Researcher: The target is BolA-like protein 1 from Cyanidiaceae: MRPSSALLGSVREQIEKKLRSALEPSVLEVIDDSHRHDGHFGKPRRGETHFRVVVVSSHFEGLPLRERHRRIYQILQQELDDAVHALQLETRTPAEATTVLPSK

The starting nanobody, numbered sequentially, is: DVQLQESGGGLVQAGGSLRLSCAASGSTVFGNDAGWWRQAPGKEREFVARIIKDIYISLADSVKGRFTISIDSAENTLALQMNRLKPEDTAVYYCFAYDGRDYWGQGTQVTVSS

Structure prediction before any mutation:
Amino acid sequence: MRPSSALLGSVREQIEKKLRSALEPSVLEVIDDSHRHDGHFGKPRRGETHFRVVVVSSHFEGLPLRERHRRIYQILQQELDDAVHALQLETRTPAEATTVLPSK
Amino acid sequence: DVQLQESGGGLVQAGGSLRLSCAASGSTVFGNDAGWWRQAPGKEREFVARIIKDIYISLADSVKGRFTISIDSAENTLALQMNRLKPEDTAVYYCFAYDGRDYWGQGTQVTVSS
């Protein structure tokens, strides 16, 4: 099976590949949320400017939230410096992922 | 609603400096993701600088060593210090913030003449 040129494709796929490589997540969701944010310049929505990212990784064990997010921003510096205007991040360890979130 | 207002643009000779400021009316939105983008005539908007909370700062390669981004918490403003300006820095500069939604300023013109 050969790597497909799809690995060189969309911004979403680039984000997904980088996070899998760096964090070896047990859960990874990379959602292109750009359709909910109109392009401020009217015509060119470059597409793929807003992402919601959910990462469950043991690499976050012992790390406070700000350190988990800092690592993700560093991993994705190229995308943030080019097309991505905003990342919404949800980060958990595997232990945290099995815990029921407070309902209120 | 919150609106962002840029100031500090203008005409400057190459090698000069300018300081851009961006103020939020109503409430601050700079506590999360904030930055500067620019657009020259006939070109696509491009990234200039970004600051995320107190944990991440990035500048485009073309402005590293010349530009500095900062937040003044006391004045509730986002700033861009631009030194050693080049004609290639000529553009409309837009203040940007993300705090659950996008906030963009209307832009301020920076013109660098030789």

Modeller: All structures and binding effects here come from computation, not measurement.

Researcher: What do I52L and Y98W do to the nanobody?

Modeller: They are predicted to impair binding severely. In the starting design, I52 in CDR2 rests against target Y73, while Y98 in CDR3 contacts target H37, H50 and A86 and hydrogen-bonds to Q88. The candidate has no reliable placement, leaving the cause open.

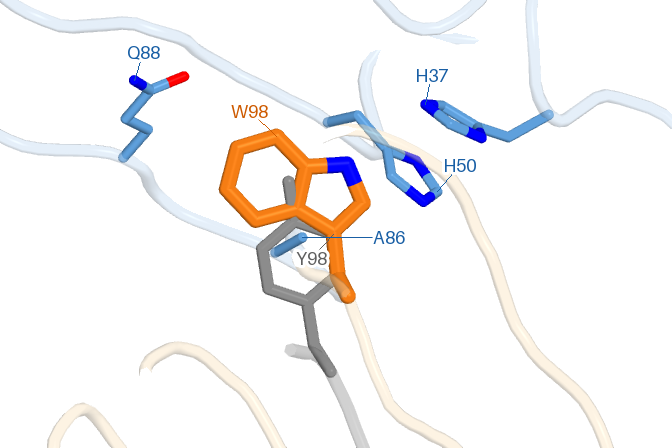
Y98W near target H37, H50, A86 and Q88, with the old side chain gray, the new one orange and target residues blue. Dashes in these pictures mark polar contacts in a single prediction; the text goes by what most predictions agree on, which may be fewer bonds.

Researcher: And F96L with Y98M, both in CDR3?

Modeller: The pair is predicted to be very harmful. Position 96 loses its contact with target H85, and M98 meets H85 instead of the tyrosine's partners. Removing both aromatic rings may leave too little surface against the target's strands.

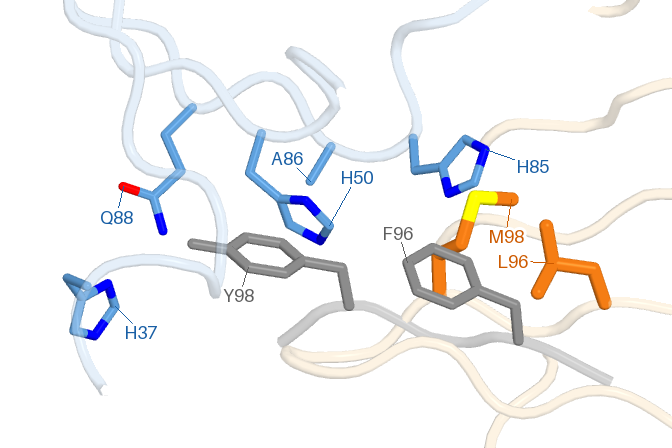
F96L and Y98M with target H37, H50, H85, A86 and Q88.

Researcher: How about R50F, I55E and S58Y in CDR2?

Modeller: They are predicted to impair binding greatly. Binder R50 hydrogen-bonds to the backbone of target L80, V84 and H85, which a phenylalanine side chain cannot do. I55 lies against target R66 and Y73, and S58 hydrogen-bonds to D81. With no dependable pose, the blame cannot be divided.

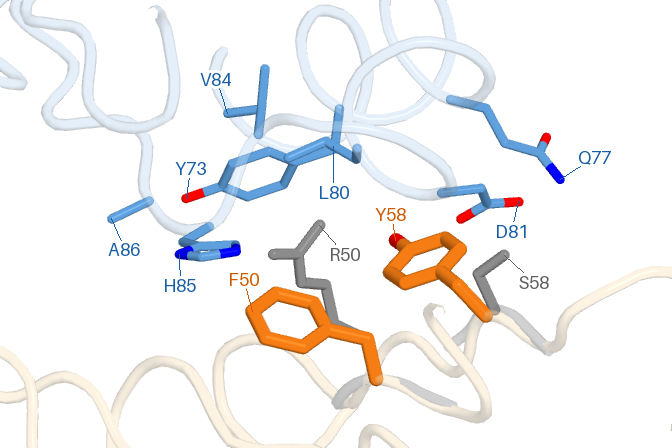
R50F and S58Y overlaid on the earlier pose, near target L80, D81, V84 and H85.

Researcher: What about I52L alone?

Modeller: It is predicted to be very harmful, and the binder's position becomes uncertain. Leucine is as hydrophobic as isoleucine but branches farther from the backbone, so shape beside target Y73 may matter. This edit could suffice to explain the first candidate's result.

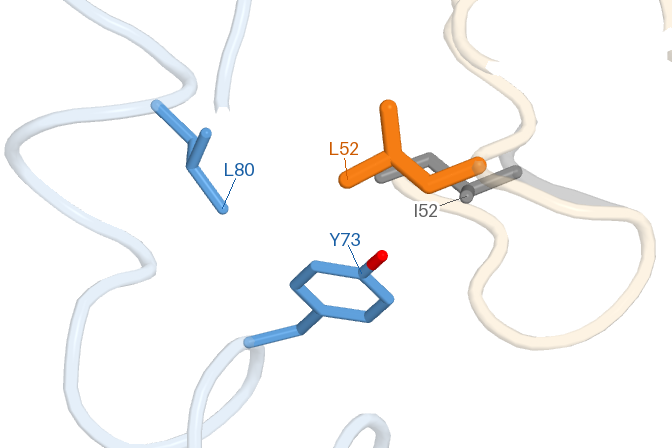
I52L beside target Y73 and L80.

Researcher: Suppose we combine I52F, Y56L and D102Q?

Modeller: That is predicted to impair binding sharply, leaving no trustworthy pose. It alters both I52's contact with target Y73 and Y56's with Y73 and Q74, along with the hydrogen bond from CDR3's D102 to target H50. Any of these could matter.

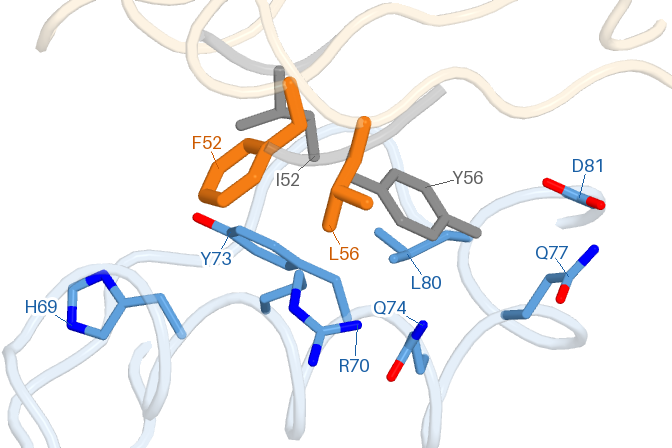
I52F and Y56L overlaid on the earlier pose, near target Y73 and Q74.

Researcher: And D54E, Y98M and D102I?

Modeller: These are predicted to be highly harmful, with no clear docking. D54 in CDR2 forms a salt bridge with target R66, which glutamate might keep. M98 and I102, however, lack the polar groups that bond to target Q88 and H50, a possible contributor.

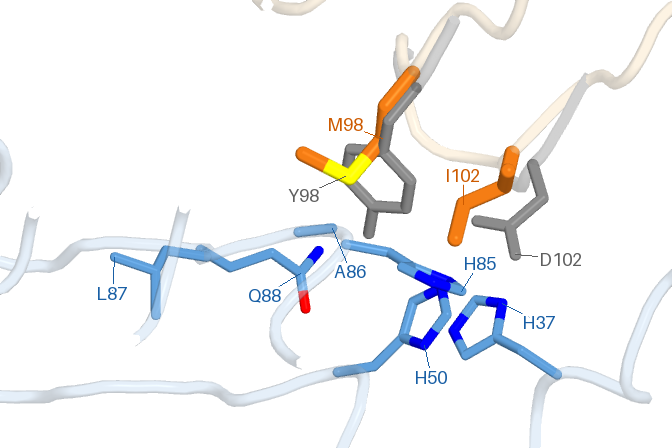
Y98M and D102I overlaid on the earlier pose, near target H37, H50 and Q88.

Researcher: What happens with D33N and Y98W?

Modeller: Together they are predicted to improve binding. In CDR1, D33 only grazes target H85 and A86, whereas N33 hydrogen-bonds to H85's backbone, plausibly because its amide can donate a hydrogen. W98 gives up target H37, H50 and the bond to Q88, but spreads across A86, L87 and Q88. Binder W104 gains contact with target F41, while D54 loses its salt bridge. Neither edit earns separate credit, and both enter the running best.

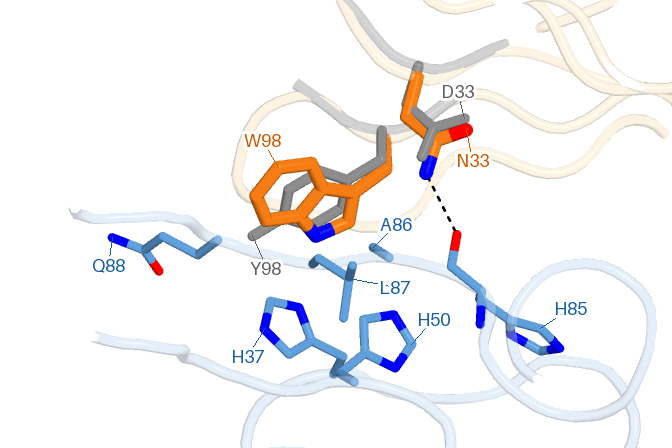
D33N and Y98W with target H85, A86, L87 and Q88.

Researcher: What does N32Y do in CDR1?

Modeller: It is predicted to be helpful. Asparagine hardly reaches target Y73, but tyrosine leans against it and hydrogen-bonds to both H69 and Y73. Its longer reach and hydroxyl seem to suit this helix, although binder I55 loses contact with Y73. The running best now includes Y32.

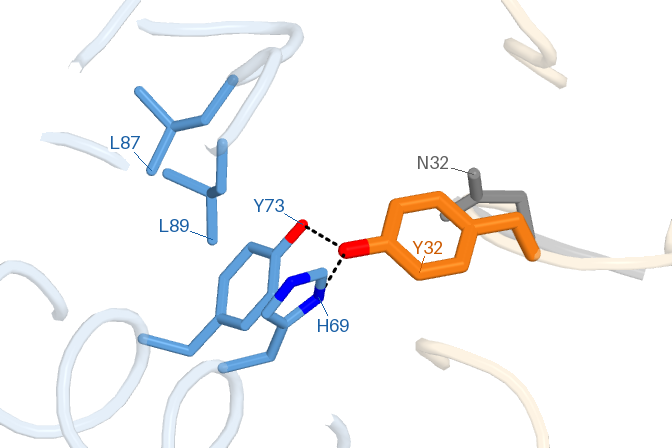
N32Y beside target H69 and Y73.

Researcher: How do T28S, G31T and I52L fare?

Modeller: They are predicted to impair binding heavily, and the pose becomes unreliable. Neither T28 nor G31, both in CDR1, consistently touches the target. Replacing glycine might restrict the loop carrying Y32 and N33.

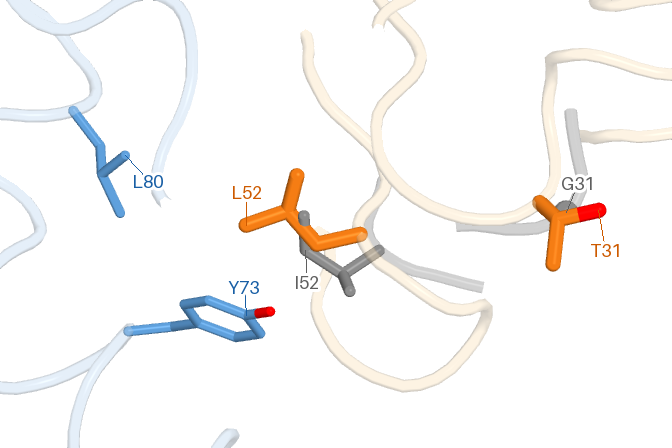
G31T and I52L, with target Y73 and L80.

Researcher: And I52L alone on this running best?

Modeller: It is predicted to be harmful. L52 still meets target Y73, but binder Y32 loses that residue, and R50 loses its bond to target H85's backbone. New contacts, including a salt bridge from R50 to target D81, apparently do not compensate.

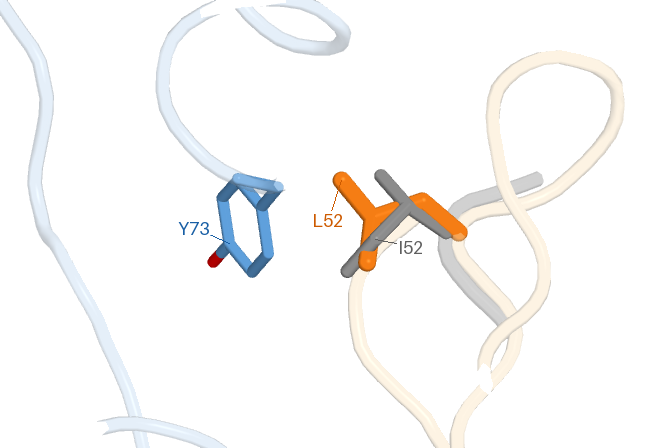
I52L beside target Y73.

Researcher: What if T28S accompanies I52L?

Modeller: The pair is predicted to impair binding, with the same losses at Y32 and R50. S28 stays clear of the interface. The setback is milder than with G31T included, which points to a cost for replacing that glycine.

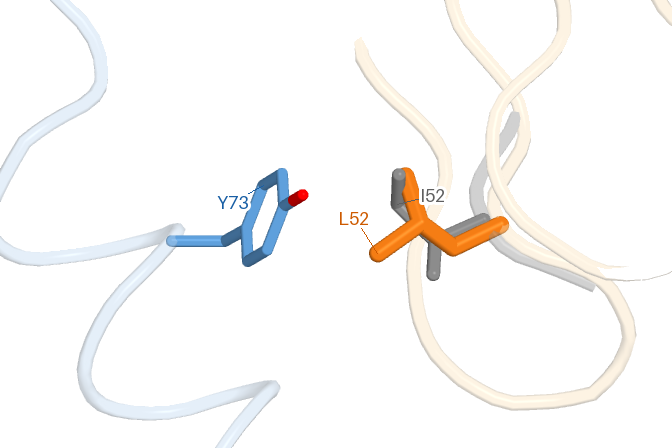
I52L and target Y73 in the candidate carrying T28S.

Researcher: And T28S and I52L with K53P?

Modeller: This combination is predicted to improve binding. It differs from the previous candidate only by K53P in CDR2, yet neither lysine nor proline holds a lasting target contact. Binder Y32 still leaves target Y73 and settles against H69, but R50 keeps its bond to H85's backbone and also meets Y73. Proline restricts the backbone and may hold the loop in a shape that accommodates L52. All three edits join the running best.

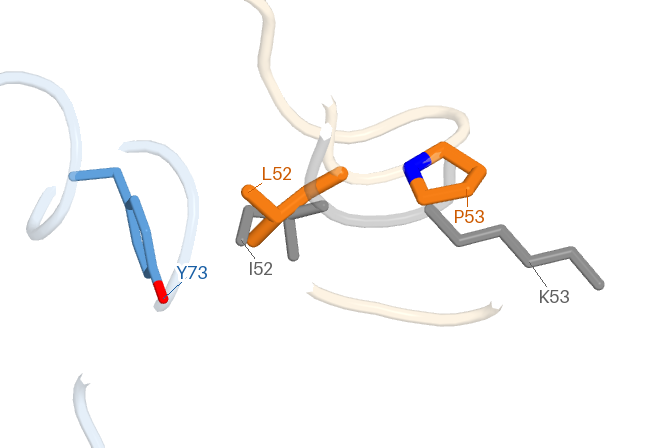
I52L and K53P with target Y73.

Researcher: What about L52F, I55R and Y56F?

Modeller: They are predicted to be very harmful, with no settled pose. Binder I55 now lies against target R66, H69 and R70, where another arginine could be repelled. The other edits add bulk and remove a hydroxyl beside target Y73, so the cause is unresolved.

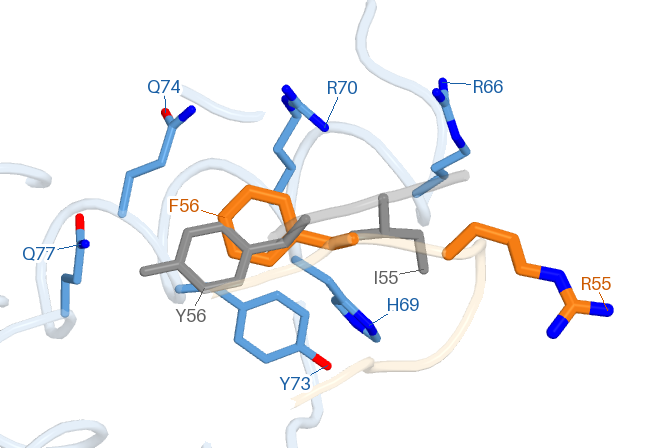
I55R and Y56F near target R66, H69, R70, Y73 and Q74.

Researcher: Does S58K change anything?

Modeller: It is predicted to impair binding drastically. Serine hydrogen-bonds to target D81, and although lysine offers the opposite charge to that aspartate, no convincing pose emerges. The site may have room only for a short side chain.

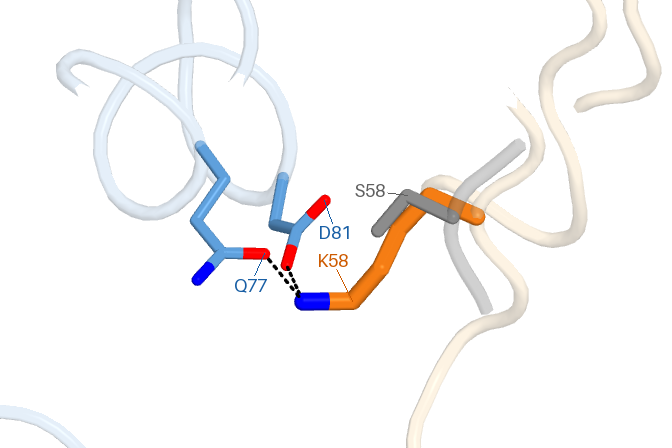
S58K near target Q77 and D81.

Researcher: And R101H in CDR3?

Modeller: That is predicted to be harmless, with no real gain. Either side chain merely brushes target H37, so little seems to depend on it. The running best keeps R101.

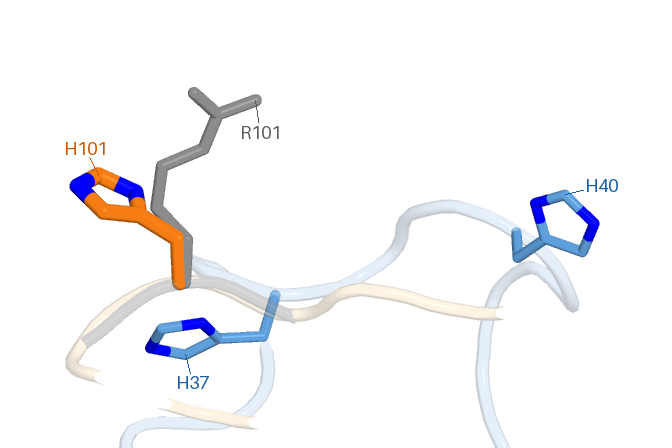
R101H near target H37 and H40.

Researcher: How about D54E with I55N?

Modeller: The pair is predicted to be severely harmful, and the docking is uncertain. D54 now only skims target R66 and R70, while I55 nestles against them and bonds to R70 through its own backbone. Losing that nonpolar side chain is a plausible cause, though neither edit is isolated.

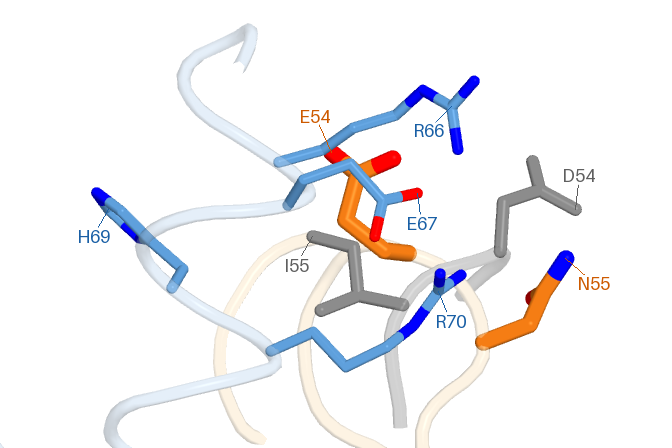
D54E and I55N overlaid on the earlier pose, near target R66, H69 and R70.

Researcher: And L52M, S58K and W98Y?

Modeller: They are predicted to impair binding greatly, without a credible pose. They alter the contacts with target Y73, D81 and the A86 to Q88 strand. S58K does comparable damage alone, so this says little about the other edits.

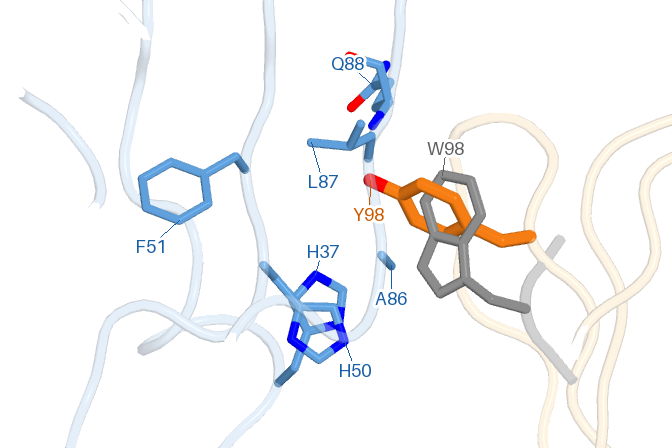
W98Y near target A86, L87 and Q88.

Researcher: Which design comes out best, and what does this target want?

Modeller: The best carries T28S, N32Y, D33N, I52L, K53P and Y98W, and is predicted to bind far better than the start: DVQLQESGGGLVQAGGSLRLSCAASGSSVFGYNAGWWRQAPGKEREFVARILPDIYISLADSVKGRFTISIDSAENTLALQMNRLKPEDTAVYYCFAWDGRDYWGQGTQVTVSS

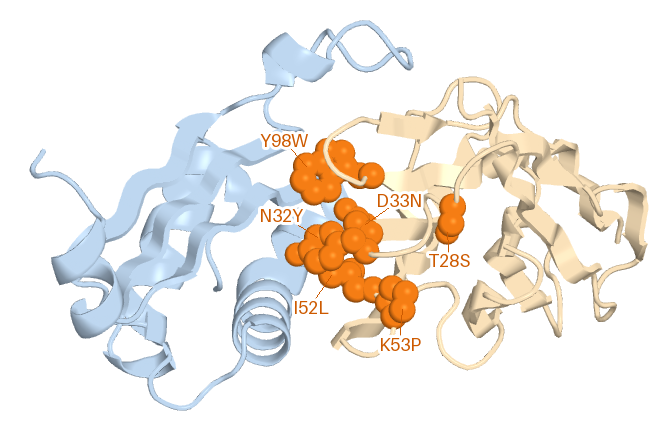
The final complex, with the target pale blue, the binder pale orange and side chains that differ from the start as orange spheres.

Against the target's helix from R66 to Q74, the predictions favor tyrosine at binder position 32 and retain I55 and Y56. At 52 they favor isoleucine, or leucine accompanied by P53. The best design meets the backbone around target H85 with hydrogen-bond donors, R50 and N33, and target D81 with the small, polar S58. Aromatic F96 and W98 cover target H85 to Q88, D102 bonds to target H50, and framework W37, F47, Y94 and W104 add contacts at target H85, D81 and F41.

The predictions argue against lysine at 58, leucine at 52 without the proline, and probably threonine at 31. More tentatively, because those edits come in groups, they disfavor polar or charged residues at 55 and the loss of R50 or of the aromatic rings at 96 and 98.